# A minibinder against an ABC transporter ATP-binding protein

The only tyrosine in the target lay on a helix at one side of the binding site, beside a set of largely hydrophobic β-strands. The target was the ATP-binding protein of an energy-coupling factor ABC transporter from Micrococcaceae, possibly just one domain of it, and the binder was an 82-residue miniprotein. All structures and binding effects described here were computed, and none was measured.

Target sequence: MPTVAEDIDLSLRRAAAVEGSALSGEQRLERIRELLRERGLEHLENQSVFTLSGGEKQLAALTSVLAARPQILLLDEPTTLLDLRNRARLLKHLESLDQMLVLSTHDLDLAASCDEAVIIHDGRLLAQGDAGQLVQQYRTWCAEGFPNEGASEDPDSSGGAHGR

Starting binder: MPEIAYLRERPFASRDLERVLDILARSKSKRIAVLITDSESHALLAAALGEGPELIGSGNGPTKEEAFRELRERAREARRRR

Co-folded model of the target and the binder:
Amino acid sequence: MPTVAEDIDLSLRRAAAVEGSALSGEQRLERIRELLRERGLEHLENQSVFTLSGGEKQLAALTSVLAARPQILLLDEPTTLLDLRNRARLLKHLESLDQMLVLSTHDLDLAASCDEAVIIHDGRLLAQGDAGQLVQQYRTWCAEGFPNEGASEDPDSSGGAHGR
Amino acid sequence: MPEIAYLRERPFASRDLERVLDILARSKSKRIAVLITDSESHALLAAALGEGPELIGSGNGPTKEEAFRELRERAREARRRR
């Protein structure tokens, strides 16, 4: 039953093994505490991951992934369960990273700050392009309805495109 | 934020999942947002891409292309299990 610190430590040790660099246990613990402090999670260091709230669990898991310094980071609703202070801290930290970030989000201000966006509606890719333009399109569709609601929602309708 | 009522009986189309992965793999952008309108599509995409919603496609290969190759393999495996 790992604590938050133990979960992050596993990621740090895995990254060190790949890079061929070794940190002492003391150095890793200091790095873990730094990572947690940057996200306002220092109080969770010794807490079991099983006792975390959904938002705390998501933040801790994100911290563990970032500790491994991945080349591509795919984040699922990274801000949804955060208060505004923790949201701001996380986003500022993410902006400093050089990795490619792919963010699944309903946070439209976050989405608009990206370079590109894709819109998935009812399991279908509806649009891709400039994030600012797509967020505007998304707002319009949310207010007025999405273009494929009749066709894409009816499994036996198939819309005449029967090239199966 | 917008709330759209959707039918949830339709399975996630495998062609559209591969299109999303292809867009991500080809992109020159550093920040890409994925706007998903319903929770079932969100859960299916997350399950197809990795083990947890917060640890999808961390990729540890030497290049972006290799990392997305790994993600595609996991996505295909996830589809077969459904």

The binder's first strand, residues 31 to 36, paired with target strands on both sides: Leu101 to Thr105 along one edge and Glu116 to Ile120 along the other. Each trial made several changes to the parent, the best binder up to that point.

## The binder's two strands

Trial 1 changed isoleucine 36 to serine and leucine 55 to arginine, and the design ranked better. Ser36, at the end of the first strand, gave up packing against target Ile120, but its backbone kept a hydrogen bond to target His106 and added one to Tyr138. On the second strand, Leu55 had made no lasting contact, whereas Arg55 formed a salt bridge and a backbone pairing with target Asp76. Placing a positive charge by that acid plausibly helped, though the two changes were not separated. Both were carried forward.

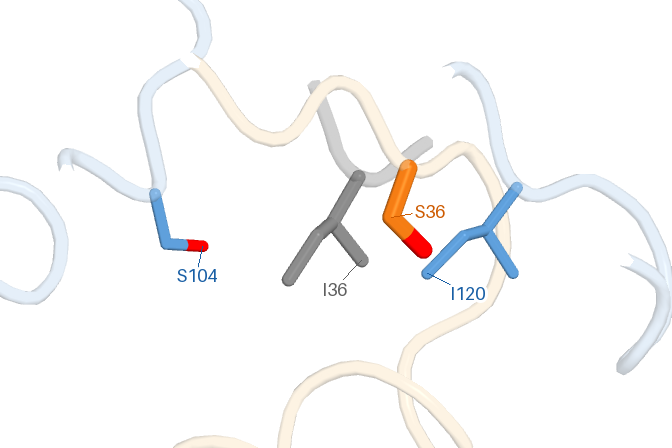
Isoleucine 36 to serine near target Ser104 and Ile120, with the old side chain gray, the new one orange and target residues blue. In every panel, a dashed line is a polar contact in that particular model; some don't hold up in repeat predictions, and the text doesn't count them.

Trial 2 combined leucine 35 to glutamine, arginine 55 to aspartate and glycine 61 to tryptophan. Predicted affinity was far lower. Gln35 kept the strand pairing and touched target Tyr138, but lost the leucine's packing on Ile119 and Val135. Asp55 lost all contact with target Asp76, as might be expected of like charges, and Trp61 lost the glycine's backbone bond to target Gln71. Any of the three could have contributed.

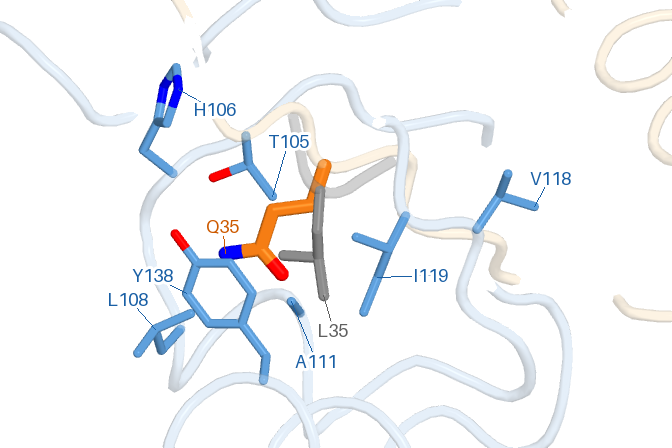
Leucine 35 to glutamine, with target residues including Leu108, Ile119 and Tyr138.

In trial 3, proline 53 to aspartate, glutamate 54 to histidine and glycine 61 to methionine gave a design that ranked worse. None of the new loop residues held a steady contact. Glu54 had rested against Lys57 and Ala61 on a target helix, and Gly61 had bonded to target Gln71. The salt bridge from binder Arg55 also vanished, suggesting that these loops helped position the second strand.

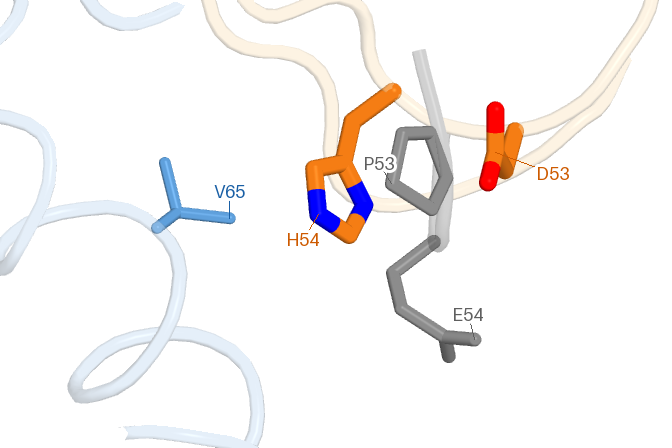
Glutamate 54 to histidine and proline 53 to aspartate near target Val65, with the old binder overlaid on the new pose.

## The first helix and the first strand

Trial 4 changed alanine 13 to leucine, arginine 31 to glutamine and threonine 37 to valine, with no real change in rank. Loop residue Leu13 settled against target Gly123. Gln31 lost the arginine's hydrogen bonds to the backbone of target Leu94 and Glu95 but kept the strand pairing. Val37, lacking a hydroxyl, lost the bond to target His121 while still packing on Tyr138 and Phe146. These polar contacts were apparently either dispensable or offset by gains elsewhere.

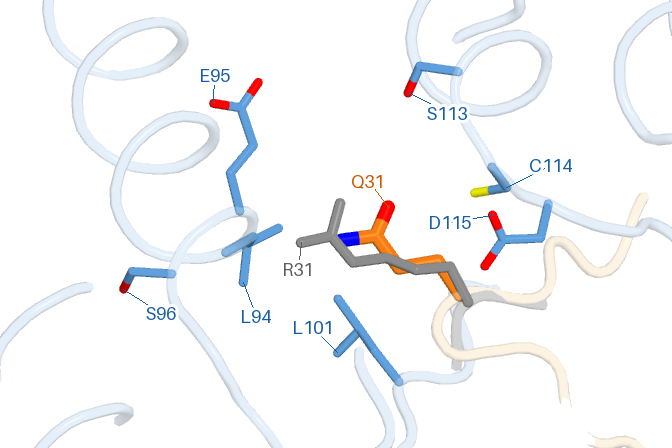
Arginine 31 to glutamine, with target residues including Leu94, Glu95 and Asp115.

Trial 5 made the changes phenylalanine 12 to tryptophan, isoleucine 23 to valine and serine 27 to threonine. Predicted affinity stayed about level. The larger Trp12 reached target Asp122 and Gly123, while the shorter Val23, on the first helix, lost target Val118 and kept Gln128. Thr27 preserved the hydrogen bond to target Glu116, as a second hydroxyl side chain readily could.

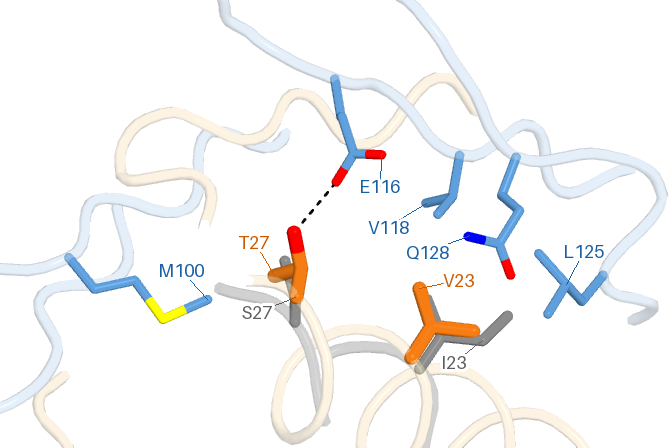
Isoleucine 23 to valine and serine 27 to threonine, with target residues including Glu116, Val118 and Gln128.

With aspartate 16 to serine, serine 29 to alanine and isoleucine 32 to valine, trial 6 ranked about the same as the parent. Ser16 lost the aspartate's packing on target Arg124 and its bond to the Leu125 backbone. Ala29 could no longer hydrogen-bond to target Glu116. Val32 lost touch with target Met100 but stayed paired with Leu101 and Leu103. With the strand's backbone bonds intact, this trimming seemed to be tolerated.

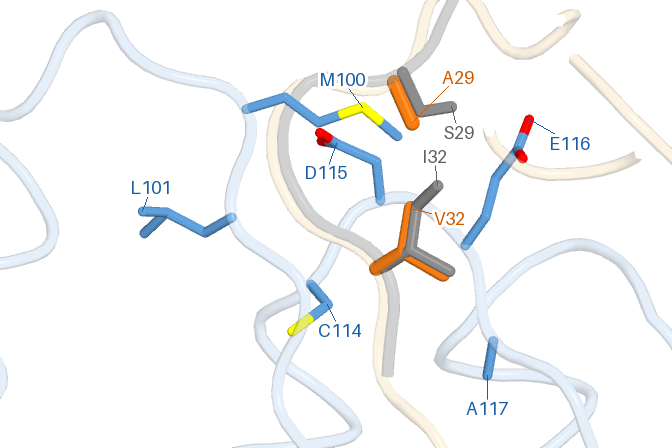
Isoleucine 32 to valine and serine 29 to alanine, with target residues including Met100, Asp115 and Glu116.

Trial 7 paired isoleucine 32 to methionine with leucine 35 to glutamine, and it ranked far worse. Met32 kept the isoleucine's contacts and added target Val102. Gln35 still reached target Ile119 and Tyr138, though not Val135, and neighbouring binder Val34 lost Ser104 and Val118. Both designs containing Gln35 fell steeply, which suggested a cost for burying a polar amide among hydrophobic side chains, although it was never tried alone.

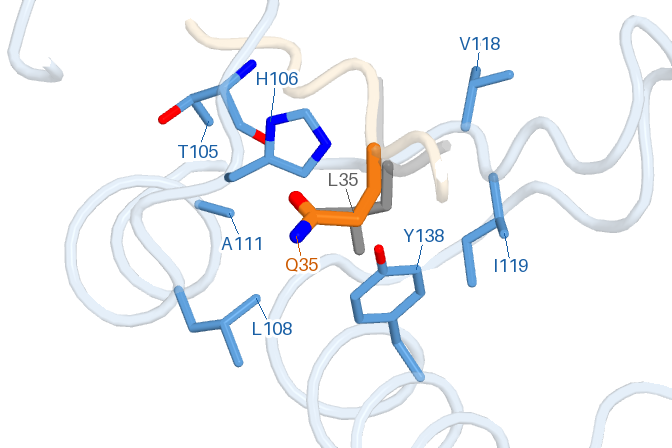
Leucine 35 to glutamine, with target residues including Ala111, Ile119 and Tyr138.

## Around target Asp76 and Asp122

Trial 8 changed aspartate 16 to serine and histidine 42 to lysine. The design's predicted affinity was lower. Ser16 traded the aspartate's contacts for a bond to the backbone of target Gly123. On the second helix, His42 had packed on target Ser104, whereas Lys42 lay against Asp76, and binder Arg55 lost its salt bridge there. Since Ser16 had been tolerated in trial 6, the lysine was the likelier cause, perhaps by competing for the same acid.

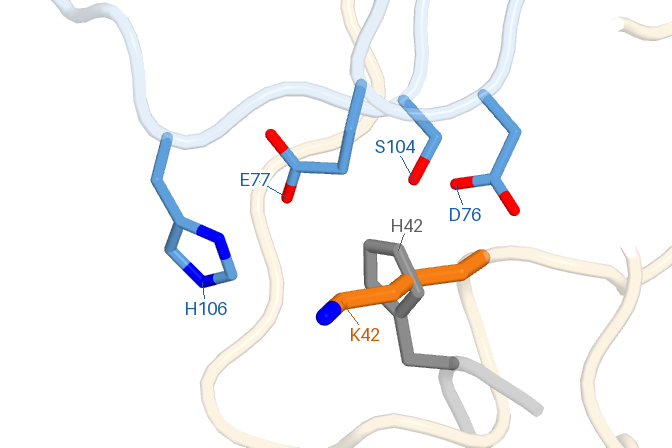
Histidine 42 to lysine near target Asp76, Glu77, Ser104 and His106.

Aspartate 38 to asparagine, glutamate 54 to aspartate and proline 62 to leucine made up trial 9, which ranked worse. In the loop after the first strand, Asp38 had hydrogen-bonded to the backbone of target Asp122 and Gly123, and Asn38 only brushed the surface. The shorter Asp54 lost target Lys57 and Ala61, while Leu62 kept its backbone bond to Gln71. The binder also shifted, and its Arg55 unpaired from target Asp76. Even conservative changes seemed able to unsettle these loops.

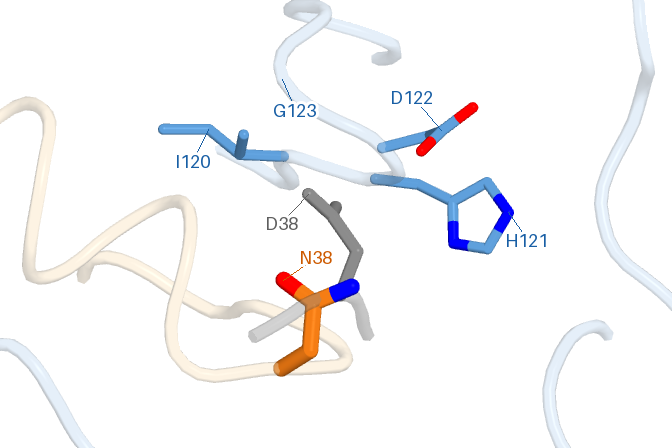
Aspartate 38 to asparagine near target Ile120, His121, Asp122 and Gly123.

## The strands and their flanking helices

Trial 10 introduced alanine 33 to proline, arginine 55 to leucine and isoleucine 56 to alanine. Predicted affinity came out far lower. Proline has no backbone amide hydrogen, and Pro33 lost the pairing with target Glu116. Leu55 let go of target Asp76. Ile56 had nestled among target Ala61, Leu62, Val65 and Leu75, and alanine reached none of them. With both strands disturbed and the binder displaced, no single cause could be identified.

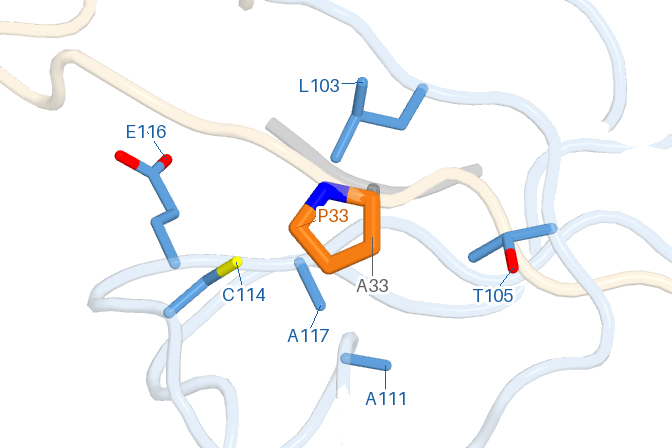
Alanine 33 to proline, with target residues including Ala111, Cys114, Glu116 and Ala117.

Trial 11 changed methionine 1 to lysine, lysine 30 to glycine and leucine 35 to valine, and ranked worse than the parent. Position 1 had no steady contact either way. Gly30 kept its backbone bonds but lost the salt bridge to target Asp98. Val35 retained target Ile119 and Tyr138 but not Val135, and binder Val34 again lost packing. Valine may have underfilled the space, though the lost charge pair was an equally plausible cause.

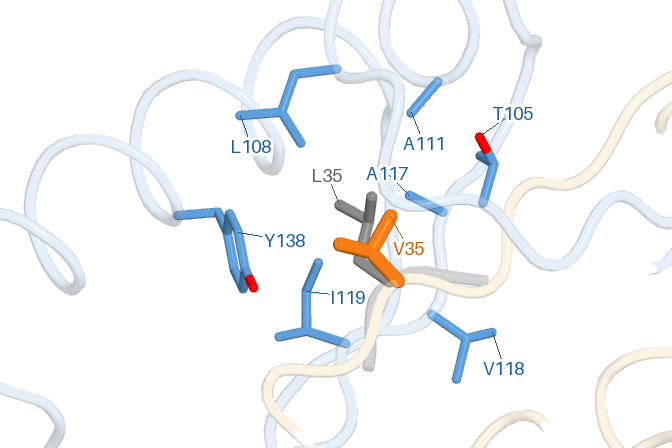
Leucine 35 to valine, with target residues including Leu108, Ile119 and Tyr138.

Trial 12 combined arginine 19 to isoleucine, serine 58 to threonine and lysine 64 to leucine. It ranked far worse. Ile19, on the first helix, added target Ile120 and Arg124 to its contact with Leu125. Thr58, on the second strand, lost target Pro70, and Leu64, on the third helix, lost the lysine's faint contacts. The binder repositioned, and its Asp16 and Ile23 lost contacts. The local differences alone did not explain so large a fall.

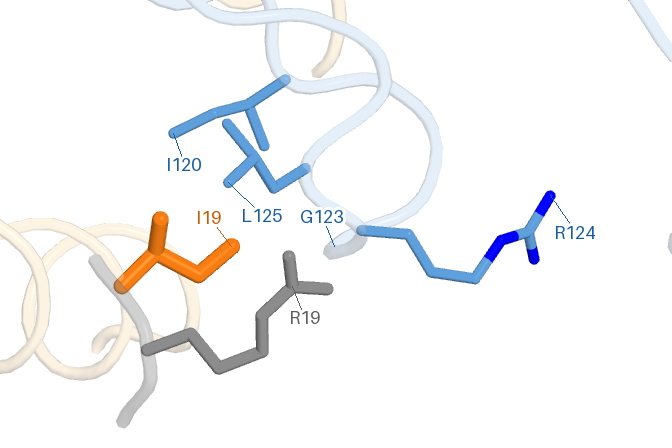
Arginine 19 to isoleucine near target Ile120, Gly123, Arg124 and Leu125, with the old binder overlaid on the new pose.

After arginine 31 to lysine and alanine 46 to glutamate in trial 13, predicted affinity was lower. Lys31 lost the same bonds to target Leu94 and Glu95 that Gln31 had lost without evident harm. Ala46, on the second helix, had packed against target Asp76, but Glu46 made no steady contact. The binder moved, and its Arg55 lost the pairing with that aspartate. Repulsion between the two acids was the more likely explanation.

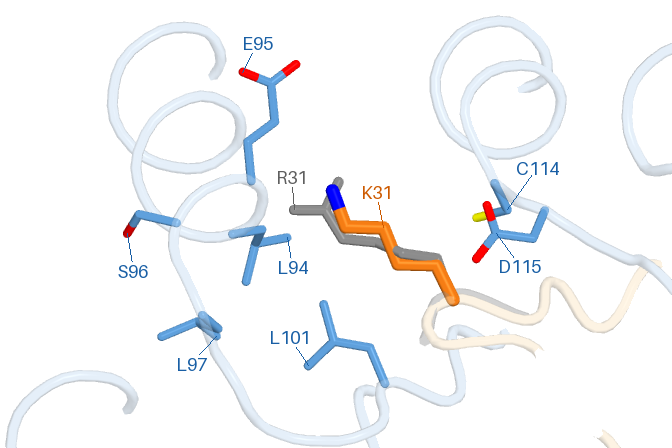
Arginine 31 to lysine, with target residues including Leu94, Glu95 and Asp115.

Trial 14 changed isoleucine 32 to valine, valine 34 to leucine and serine 36 to valine, and the design ranked better. All three lay on the same face of the first strand. Val32 gave up target Met100, while the longer Leu34 added Val102 to its packing on Ser104 and Val118. Val36 lost the backbone bond to target Tyr138 but restored contact with Ile120. Val32 had brought no evident gain in trial 6, so fuller hydrophobic packing at 34 and 36 was the probable benefit. This design became the parent.

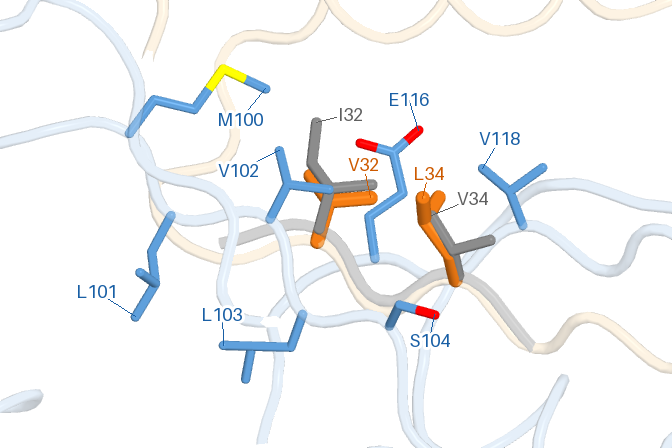
Isoleucine 32 to valine and valine 34 to leucine, with target residues including Met100, Val102, Ser104 and Val118.

## The second strand and its surroundings

Trial 15 tested alanine 13 to serine, glycine 57 to leucine and arginine 80 to alanine. Its predicted affinity was far lower. Positions 13 and 80 had no steady target contact before or after, and Leu57 kept the glycine's backbone pairing with target Leu74. Only small losses appeared elsewhere, so the contacts did not explain the result. Crowding by a side chain where the strand had carried none was one possibility.

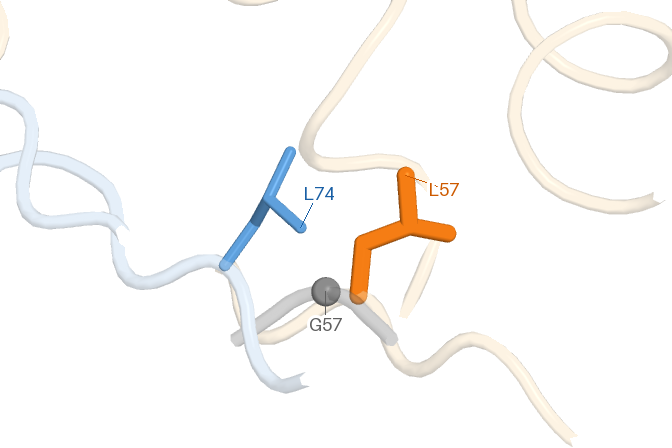
Glycine 57 to leucine beside target Leu74.

Leucine 34 to phenylalanine and isoleucine 56 to glutamine, in trial 16, ranked far worse. Phe34 stayed paired and hydrophobically packed, exchanging target Ser104 for Ile120. Polar Gln56 left the pocket of target Ala61, Leu62, Val65 and Leu75 and merely grazed Leu74, and the binder shifted. Emptying that pocket was the more obvious cost, though the ring's bulk may have added to it.

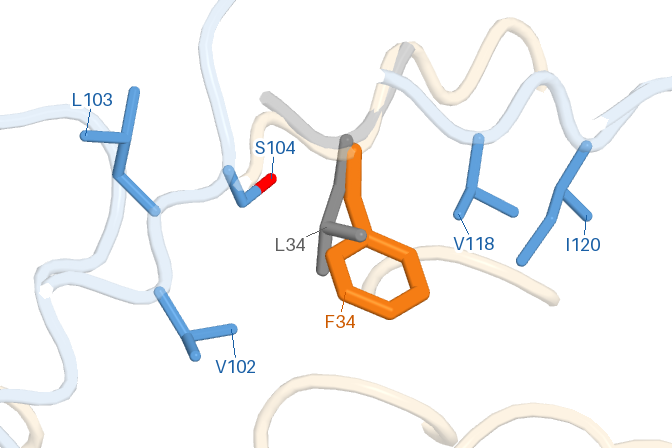
Leucine 34 to phenylalanine, with target residues including Val102, Ser104, Val118 and Ile120.

Trial 17 changed isoleucine 56 to tyrosine and lysine 64 to phenylalanine. Predicted affinity was again far lower. Neither ring found a steady contact, and the binder moved, its Glu54 losing target Lys57. Alanine, glutamine and tyrosine at 56 had each vacated the pocket in designs that fell steeply, consistent with a need for a medium-sized aliphatic side chain. However, none was tested alone, and both hydrophobic replacements of Lys64 also accompanied large falls.

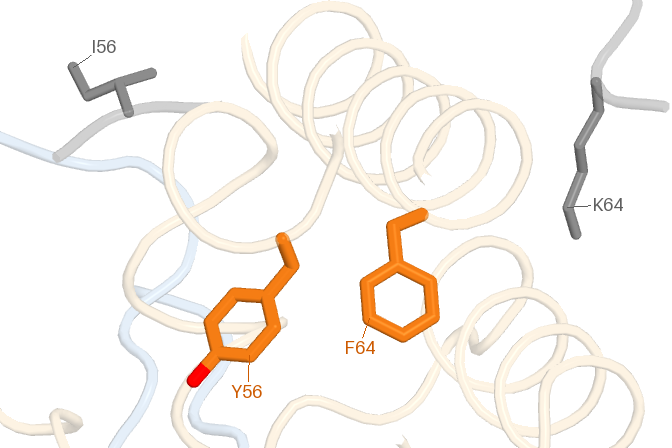
Isoleucine 56 to tyrosine and lysine 64 to phenylalanine, with the old binder overlaid on the new pose and no target residue near enough to draw.

## The whole interface

The best design came from trial 14 and ranked far better than the start, with a confidently predicted interface. It differed from the starting binder by isoleucine 32 to valine, valine 34 to leucine, isoleucine 36 to valine and leucine 55 to arginine.

Final binder: MPEIAYLRERPFASRDLERVLDILARSKSKRVALLVTDSESHALLAAALGEGPERIGSGNGPTKEEAFRELRERAREARRRR

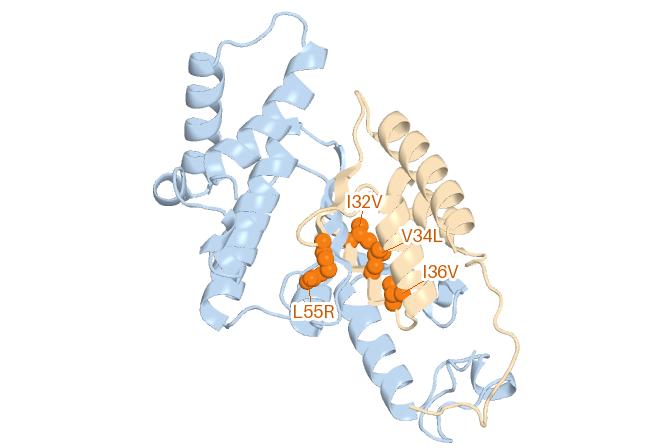
The final complex, with the target pale blue, the binder pale orange and side chains differing from the start shown as orange spheres.

The predictions favored a binder whose first strand paired with the target along both edges and carried aliphatic side chains: Val32, Leu34 and Val36 on one face, and Ala33 and Leu35 on the other, with Leu35 against target Ile119 and Tyr138. On the second strand they favored Ile56 in the pocket by target Leu62, Val65 and Leu75, glycine at 57, and arginine at 55. In the final model, that arginine held target Asp76 and Glu77 through hydrogen bonds to their backbone rather than a salt bridge. Binder Asp38, Glu54, Gly61 and Lys64 appeared worth keeping, while positions 12, 13, 16, 23, 27 and 29 seemed more tolerant.

Although no change was tested in isolation, the predictions weighed against proline in the first strand, glutamine or valine at 35, and small, polar or aromatic residues at 56. Near target Asp76, they disfavored acids at binder positions 46 and 55 and a lysine at 42.